Design review of a minibinder against a putative CheW protein from Paenibacillus

The target is a putative CheW protein from Paenibacillus, or possibly one domain of it. Its binding site combines strands, a neighboring loop and part of a helix near the C-terminus, with several lysines among the hydrophobic side chains.

Target sequence: MESQTLEAIICRIGSEKYAISAQQIKSIVPVTKITPVLKMPTYVLGVMKYENKLHTIIDLRHYLVGNHTTVKPTTRIIIIGLGDKTYGLMVEEAYDFTSIPIKNMDEGDLPEERPYIQGFVTYKEELVCVLKIRELMEYIAQHPENE

The starting design is a helical minibinder of 64 residues: MTAREKFRALLESDDDDDEGIQELIEMLIEEAFENGGNPLAILEYILDIINEVLELKERLRRRR

Folding the sequences together gives this model.
């Protein structure tokens, strides 16, 4: 019998753990120089160059929780690819790629105002929020003020 | 100097001009913002264009 699993990165944002599918992840890198861009929403930290490409950097903690990320040696930029678009997502920690069992994922009572949440799983005795990262980026594009 | 002139200068430069790139992004955002629109979508569009130029410059340098 085959079990259902999700290949993902688990990351920490604030006090909570999130999972992002490995299928959309291109790289996970330390924070380097981020050049601010005026007239952007405050959760858009600016632009970062990586491997001869410029990426928009989004402070995911700021967008999801309302508080800026304090950059530390553990801070990571998760570079995701969605078709021809890329984004850099700043998270407070990123762990190794792992296989998360999702057979018993809790998909009940998901908040309608957060359509980018796929569900919740308990992994290694911690609650992990599984994100639909394409839907999250689409949601941000439609709700730039996050109100 | 206009955004078009800045864009041409970036294409013709032999090195990476990070300050020139930043100025170009800001100029293009200012123009797009005056016409309305979603700021994040505007930035994504601008970065697509600039990244194509950066890729072309990289390929041309490899052929010399």
């Amino acid at each position: 019998m085959e079990s259902q699993t999700l290949e993902a990165i688990i990351c920490r944002i604030g006090s909570e753990k999130y999972a992002i599918s490995a299928q959309q992840i291109k790289s996970i890198v330390p924070v380097t120089k981020i050049t601010p861009v005026l007239k952007m929403p405050t959760y858009v930290l600016g632009v970062m160059k990586y491997e001869n490409k410029l990426h928009t950097i989004i402070d995911l903690r700021h967008y999801l929780v309302g508080n800026h990320t304090t950059v530390k040696p553990t801070t990571r930029i998760i570079i995701i690819g969605l078709g021809d678009k890329t984004y850099g997502l700043m998270v407070e920690e990123a762990y190794d790629f792992t296989s998360i069992p999702i057979k018993n994922m809790d998909e009940g009572d998901l908040p309608e105002e957060r359509p980018y949440i796929q569900g919740f799983v308990t992994y290694k005795e911690e609650l992990v929020c599984v994100l639909k990262i394409r839907e999250l980026m689409e949601y941000i594009a439609q709700h730039p003020e996050n109100e | 100097m206009t955004a078009r002139e800045k864009f041409r200068a970036l294409l013709e430069s032999d090195d990476d001009d990070d300050e020139g790139i930043q100025e170009l992004i800001e100029m293009l955002i200012e123009e797009a913002f005056e016409n309305g629109g979603n700021p994040l979508a505007i930035l994504e569009y601008i970065l697509d264009i600039i990244n194509e130029v950066l890729e072309l410059k990289e390929r041309l340098r490899r052929r010399r």

The binder's second helix runs along the target loop from Thr35 to Met40, while its third helix crosses the strands bearing target Val47, Leu54 and Thr56 and reaches Lys85 and Tyr87. All structures and outcomes are computed rather than measured, reflecting how a predictive model rates each variant's interface.

The first variant is Q22R+L43F. Binder Gln22 rests against target Thr35, and Leu43 sits among target Met40, Val47 and Thr56. Relative to the starting design, the pair makes a much poorer predicted binder. Arg22 keeps the Thr35 contact and Phe43 adds target Val37, but binder Leu47 loses target His55, and binder Asp18 switches from target Lys49 to Lys33. The larger ring may shift the binder's seating, though neither mutation is tested alone.

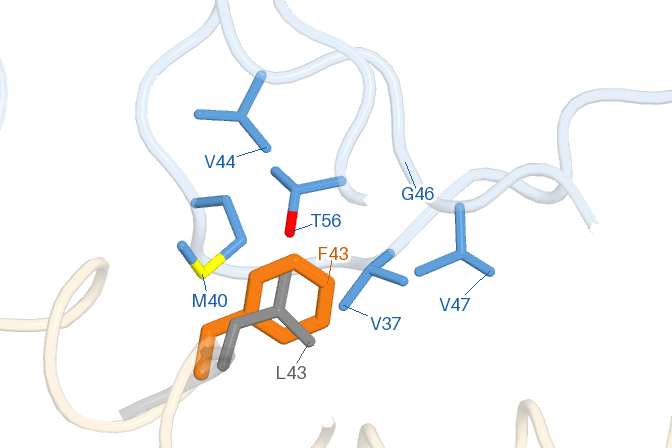
L43F near target Val37, Met40, Val47 and Thr56, with the old side chain gray, the new one orange and target residues blue. Here and below, any dashes link polar atoms that lie close in one sampled model; a bond that most other predictions lack is treated as absent in the text.

N35Y+E55A changes binder Asn35, which has no lasting target contact, and Glu55, which grazes target Asn52. Compared with the starting design, this variant shows a gain in predicted affinity and becomes the parent sequence. Neither new side chain adds a contact, although binder Gln22 gains a hydrogen bond to the backbone of target Pro36. The contacts at the mutated positions do not explain the gain.

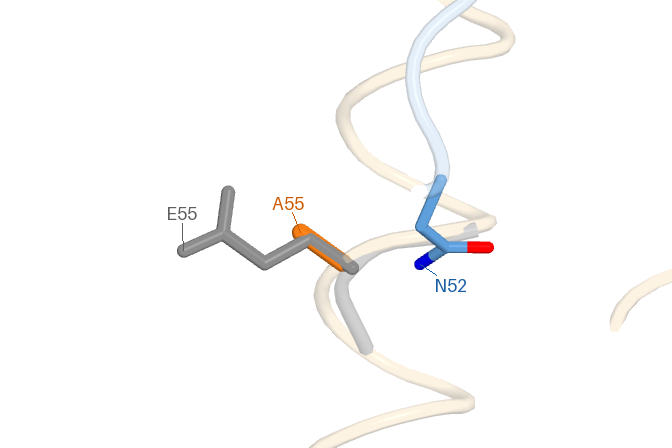
E55A beside target Asn52.

In D16Y+I21L+L43K, the outgoing Asp16 forms a salt bridge with target Lys49, Ile21 brushes target Leu54, and Leu43 lies against target Met40 and Thr56. The modeled complex is greatly destabilized. The binder can no longer be placed reliably, so its new contacts are unknown. A charged lysine in a largely nonpolar patch is a plausible cause, as is removal of the salt bridge.

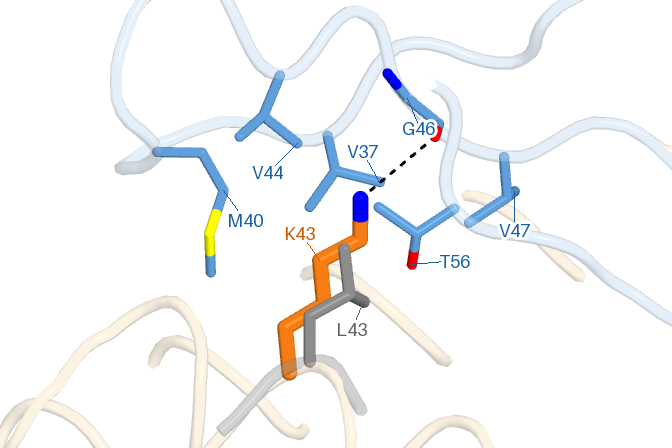
L43K with target Val37, Met40, Val47 and Thr56.

E26F+F33R+E44D replaces Glu26, at the fringe of target Pro36 and Leu38; Phe33, against target Lys39 and Met40; and Glu44, which pairs with target Lys85 and hydrogen-bonds to Tyr87. Predicted affinity falls. Phe26 meets Leu38, but Arg33 brings a positive charge close to Lys39, and Asp44 holds Tyr87 without the salt bridge. Repulsion and the lost charge pair may both contribute.

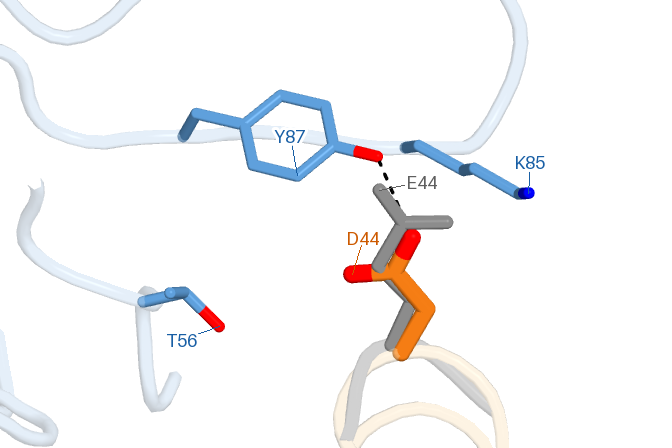
E44D near target Thr56, Lys85 and Tyr87.

E26N+E44D again changes Glu26, near target Pro36 and Leu38, and Glu44, the partner of target Lys85 and Tyr87. Relative to the parent sequence, it makes a better predicted binder, and both mutations are carried forward. Asn26 contacts target Leu38 and hydrogen-bonds to its backbone, while Asp44 this time keeps both partners. Binder Ile25 also reaches target Val47, and Glu30 settles against target Leu38 and Lys39. The short amide may draw the helix toward the loop, but its share of the gain is not isolated.

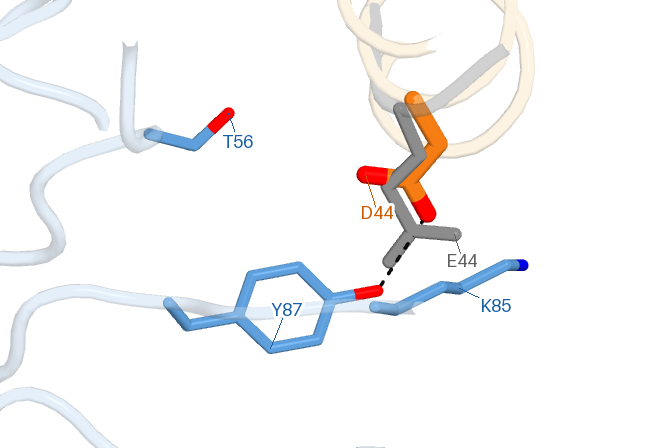
E44D alongside target Thr56, Lys85 and Tyr87.

N26G+P39A alters that asparagine at target Leu38, together with binder Pro39, which touches target Met40, Pro41 and Pro144. The variant shows a loss of predicted affinity. Gly26 makes no persistent contact, Ala39 retains only Met40, and binder Gln22 loses its backbone hydrogen bond to the target. Both smaller residues probably loosen the hold on the loop.

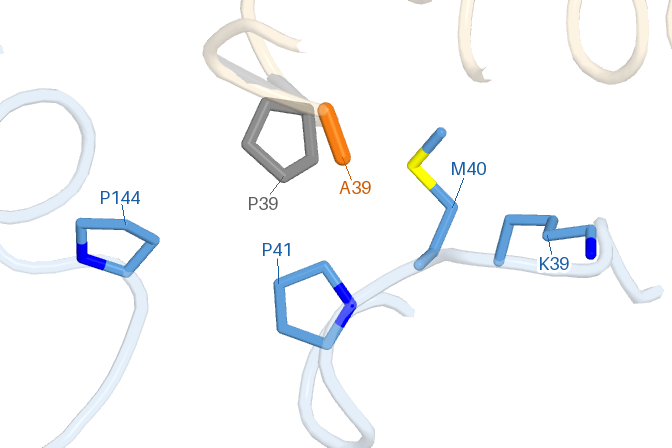
P39A with target Lys39, Met40, Pro41 and Pro144.

D18E+L54F changes Asp18, just within reach of target Lys33, and binder Leu54, which touches the target's own Leu54 and makes a backbone hydrogen bond to target Asn52. The modeled complex is about as stable as before, and the parent sequence stays. Glu18 forms a salt bridge with Lys33, and Phe54 lies against target Lys49, Asn52 and Leu54 without the hydrogen bond. The added contacts may be too exposed to count for much.

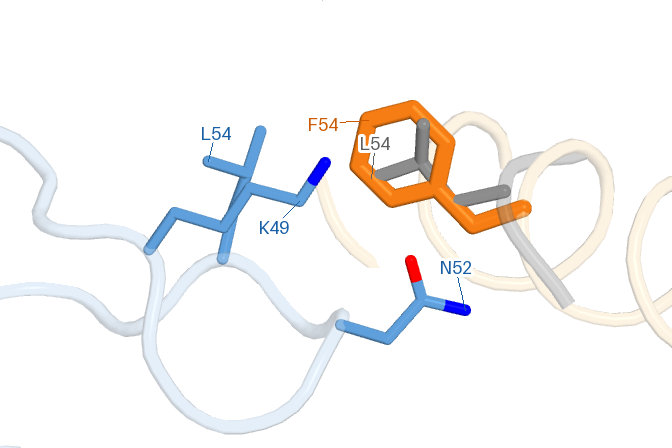
Binder L54F beside target Lys49, Asn52 and Leu54.

N26L+P39I+N51M replaces Asn26 and Asn51, which hydrogen-bond to the backbones of target Leu38 and Leu54 respectively, and Pro39, next to target Met40, Pro41 and Pro144. Predicted affinity falls sharply, and no dependable binding arrangement emerges. Leucine and methionine cannot reproduce the amide hydrogen bonds, and isoleucine may fit poorly at the start of the third helix.

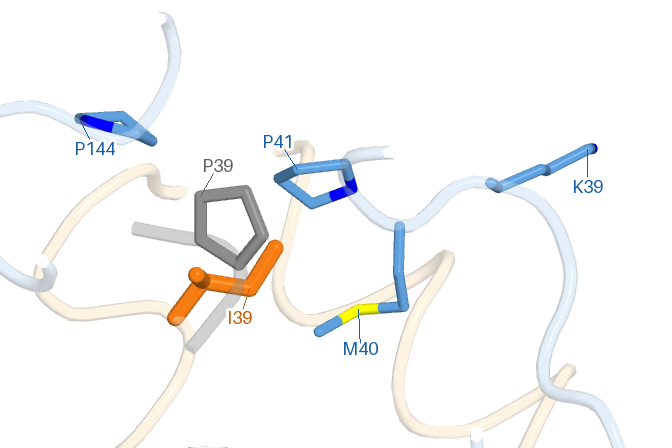
P39I near target Lys39, Met40, Pro41 and Pro144.

L40E+L43I changes Leu40, against target Ile140, and Leu43, against target Met40 and Thr56. The result is a much poorer predicted binder than the parent sequence. Glu40 only skims its neighbors, Ile43 loses Thr56, and binder Asn38 loses its hydrogen bond to the backbone of target Ala141. A charge likely suits this nonpolar surface badly, and isoleucine's earlier branching may keep it from filling leucine's place.

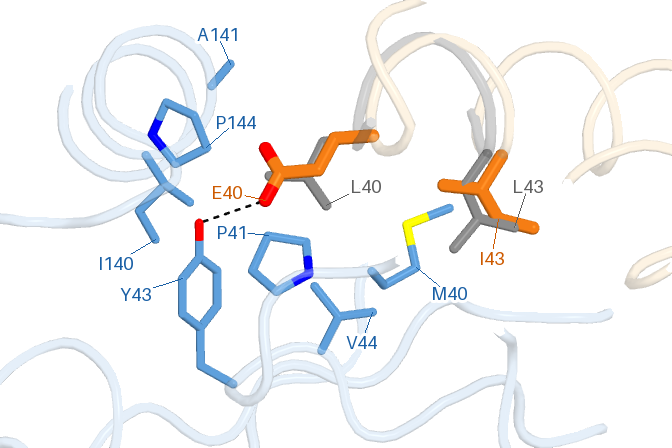
L40E+L43I with target Met40, Tyr43, Ile140, Ala141 and Pro144.

In F33L+N51Q, the original Phe33 leans on target Lys39, while Asn51 touches target Lys53 and Leu54 and bonds to the latter's backbone. This variant shows lower computed affinity than the parent sequence. Leu33 keeps Lys39, and Gln51 keeps the hydrogen bond but no longer nestles against Leu54. Its extra methylene may hold the helix slightly off the strand.

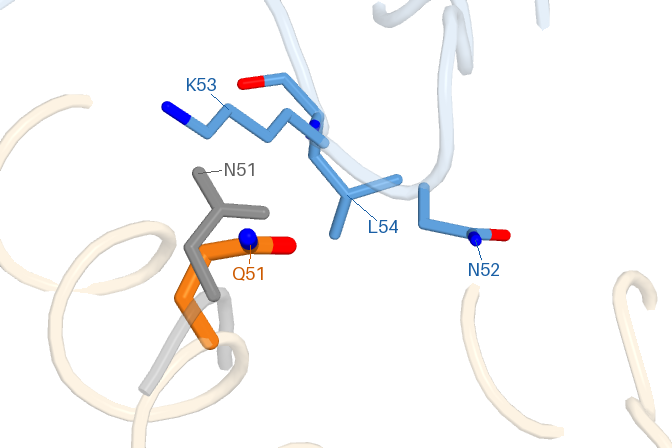
N51Q beside target Asn52, Lys53 and Leu54.

N38Y+L40F replaces Asn38, hydrogen-bonded to the backbone of target Ala141, and Leu40, beside target Ile140. The complex is predicted to be destabilized. Phe40 spreads over target Val44, Ile58, Ile140 and Ala141, but Tyr38 finds no stable partner. The broader hydrophobic contact apparently fails to repay the lost hydrogen bond, or is itself too bulky.

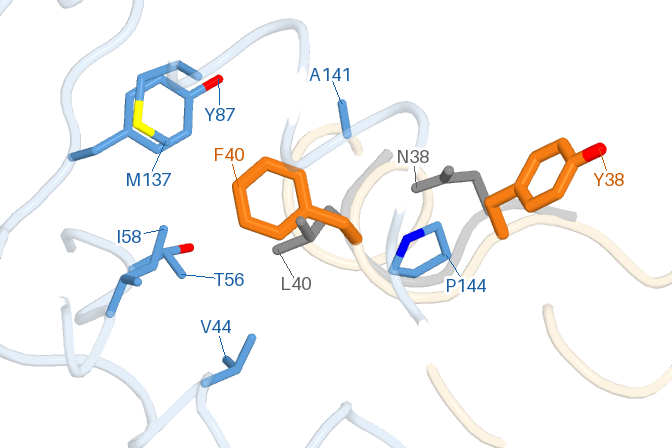
N38Y+L40F with target Val44, Ile58, Met137 and Ala141.

D16E+Q22Y+N51W changes Asp16, paired with target Lys49; Gln22, on target Thr35 and the Pro36 backbone; and Asn51, on target Lys53 and Leu54. Expected affinity drops. Glu16 preserves the salt bridge and Tyr22 touches target Thr35 and Val47, but Trp51 merely grazes target Asn52. Losing the hydrogen bonds from both amides to the target backbone is a likely cost.

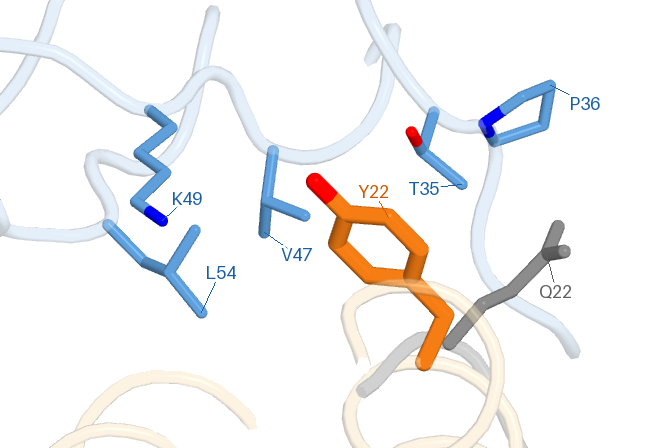
Q22Y near target Thr35, Pro36 and Val47.

F33S+R59K alters Phe33, against target Lys39, and Arg59, which has no regular target partner. It makes a roughly equivalent predicted binder and is not adopted. Ser33 hardly reaches Lys39, and Lys59 remains uninvolved, suggesting that the aromatic ring at binder position 33 contributes little.

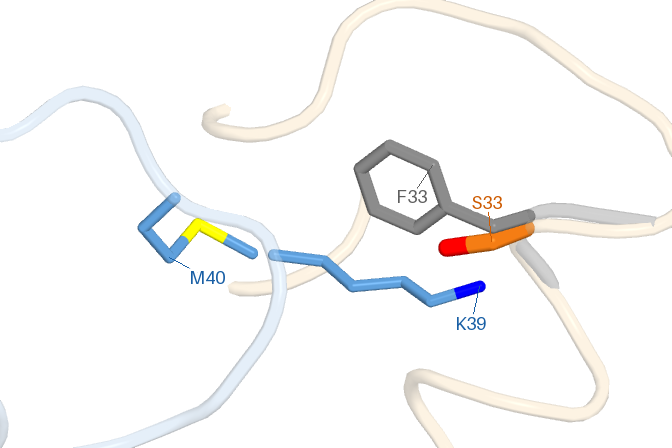
F33S beside target Lys39 and Met40.

D16T+L47P+E58Y replaces Asp16, paired with target Lys49; Leu47, seated among target Val47, Leu54, His55 and Thr56; and Glu58, at the edge of target Asn52. The variant shows a large loss of predicted affinity, and its position on the target is uncertain. Proline is the leading suspect, since it removes a central hydrophobic side chain and tends to disrupt the middle of a helix.

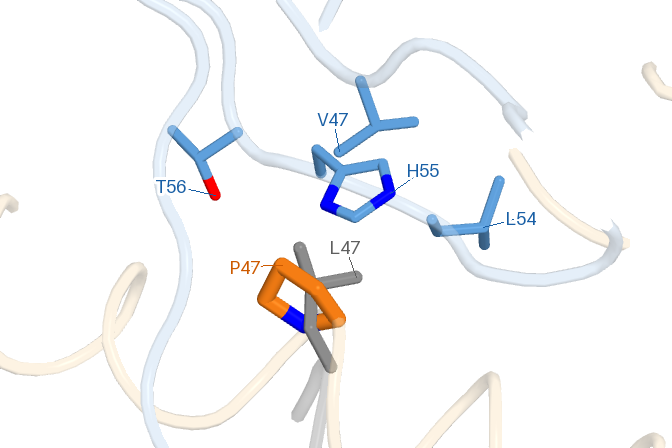
L47P with target Val47, Leu54, His55 and Thr56.

F33Y+L43E changes Phe33, on target Lys39, and Leu43, on target Met40 and Thr56. The modeled complex is strongly destabilized. Both new residues keep those contacts, and Glu43 even hydrogen-bonds to Thr56, but binder Ile25 leaves target Val37 and Val47, and binder Glu30 loses its salt bridge to Lys39. Burying a carboxylate probably costs more than the hydrogen bond returns.

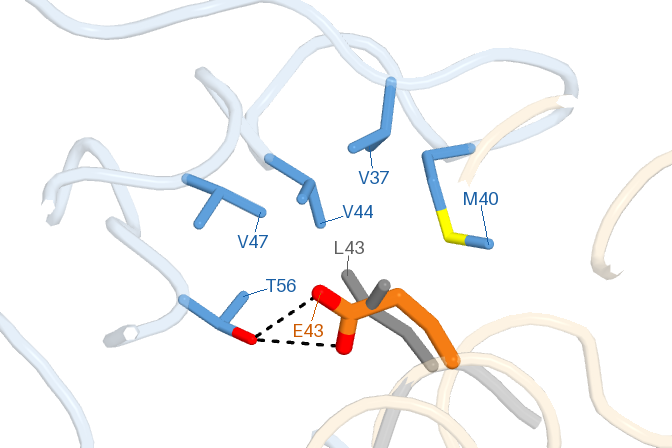
L43E among target Val37, Met40, Val47 and Thr56.

E30W+D44L replaces Glu30, which touches target Leu38 and pairs with Lys39, and Asp44, which engages target Lys85 and Tyr87. Computed affinity declines. Trp30 still lies against Lys39 and Leu44 against Tyr87, but the salt bridges and the Tyr87 hydrogen bond are gone. Nonpolar contact seems an inadequate substitute beside these lysines.

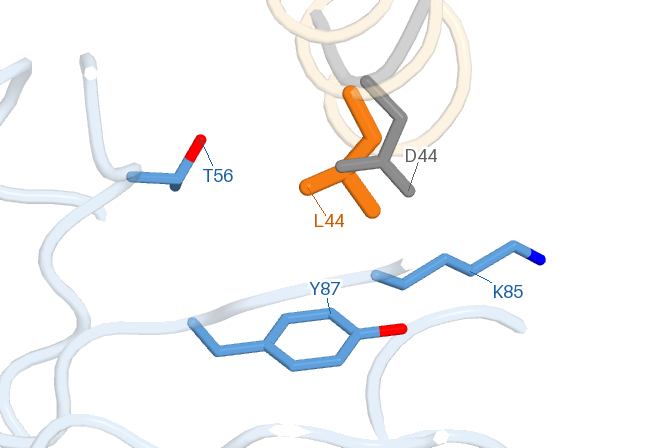
D44L near target Thr56, Lys85 and Tyr87.

N26V+F33Y+D44S alters Asn26, bonded to the target Leu38 backbone; Phe33, on target Lys39; and Asp44, at target Lys85 and Tyr87. It makes a far poorer predicted binder than the parent sequence. Val26 only brushes target Pro36, Tyr33 keeps Lys39, and Ser44 hydrogen-bonds to Lys85 but gives up the charge pair and Tyr87. Binder Asp16 also loses its salt bridge. Weakening separate polar anchors together may explain the size of the drop.

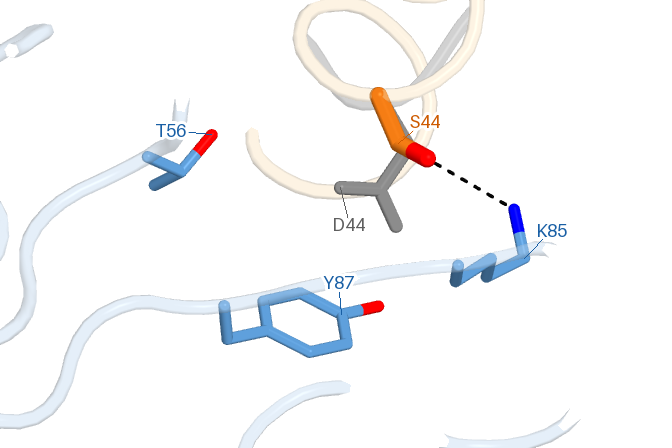
D44S with target Thr56, Lys85 and Tyr87.

S13M+D18P+L24V changes Ser13 and Leu24, neither in sustained contact with the target, and Asp18, which grazes target Lys33. The variant shows a gain in predicted affinity and becomes the parent sequence. Met13 and Val24 remain uninvolved, while Pro18 rests against Lys33. Binder Asp15 gains a backbone hydrogen bond to target Lys49, and Ile21 meets target Leu54 as binder Leu54 leaves it. Proline is often favorable at the start of a helix and may organize this region, though the three mutations are not separated.

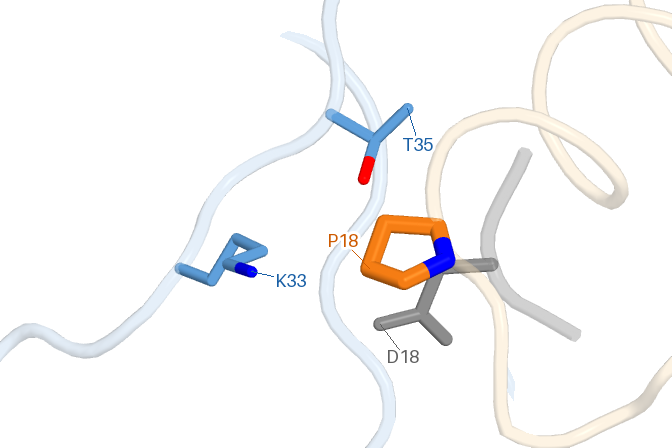
D18P beside target Lys33 and Thr35.

D17P+I25V+G36D replaces the loop residues Asp17 and Gly36, which lack consistent target contacts, and Ile25, which spans target Val37 and Val47. The modeled complex is greatly destabilized. Val25 reaches only Val37, and although the new loop residues still have no steady partners, binder Asp16 loses its salt bridge to target Lys49. Reduced packing and a loop redirected by Pro17 are both plausible causes.

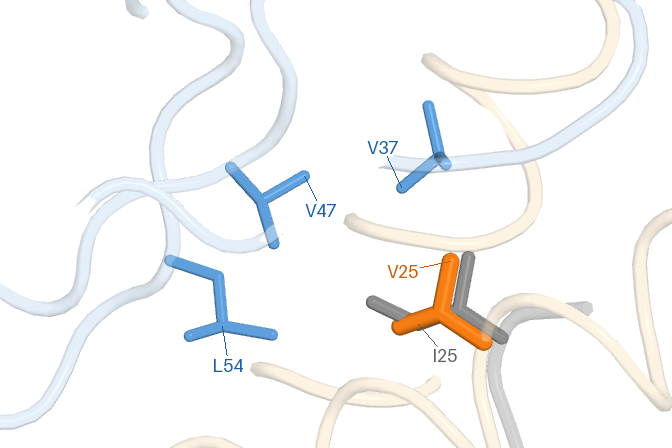
I25V near target Val37, Val47 and Leu54.

The best design overall carries S13M+D18P+L24V+E26N+N35Y+E44D+E55A. Its interface is confidently modeled, and it is predicted to bind far better than the starting design.

Final sequence: MTAREKFRALLEMDDDDPEGIQEVINMLIEEAFEYGGNPLAILDYILDIINEVLALKERLRRRR

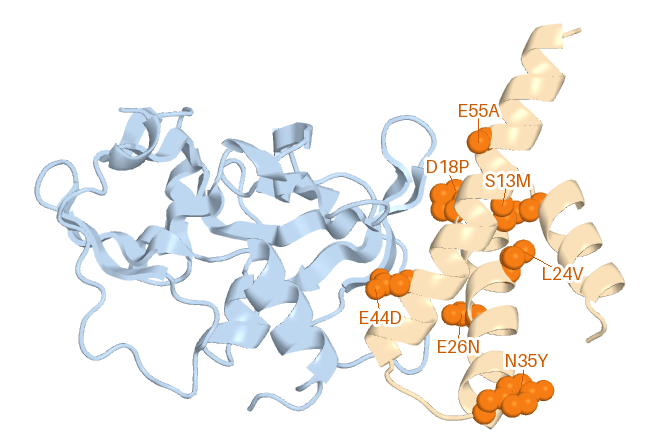
The whole final complex, with the target pale blue, the binder pale orange and side chains that differ from the start as orange spheres.

The predictions favor a closely fitted aliphatic center: binder Ile25 and Ile29 along target Val37, Leu43 on target Met40 and Thr56, and Leu47 on the target strands around Val47 and Leu54. Binder Pro39 and Leu40 extend this surface toward target Pro41 and Ala141. Around it, they favor amides that reach the target backbone, with binder Gln22, Asn26, Asn38 and Asn51 bonding to Pro36, Leu38, Ala141 and Leu54 respectively. Acids at binder positions 16, 30 and 44 complement target Lys49, Lys39 and Lys85. Proline appears to suit binder position 18, while positions 33 and 54 tolerate some change.

Because every variant combines mutations, these preferences are inferences. The predictions argue against charge or a different shape at binder position 43, charge at 40, a smaller residue at 25, a positive residue facing target Lys39, and proline in the middle of the third helix. They also disfavor trading the amide hydrogen bonds or the salt bridges for hydrophobic bulk.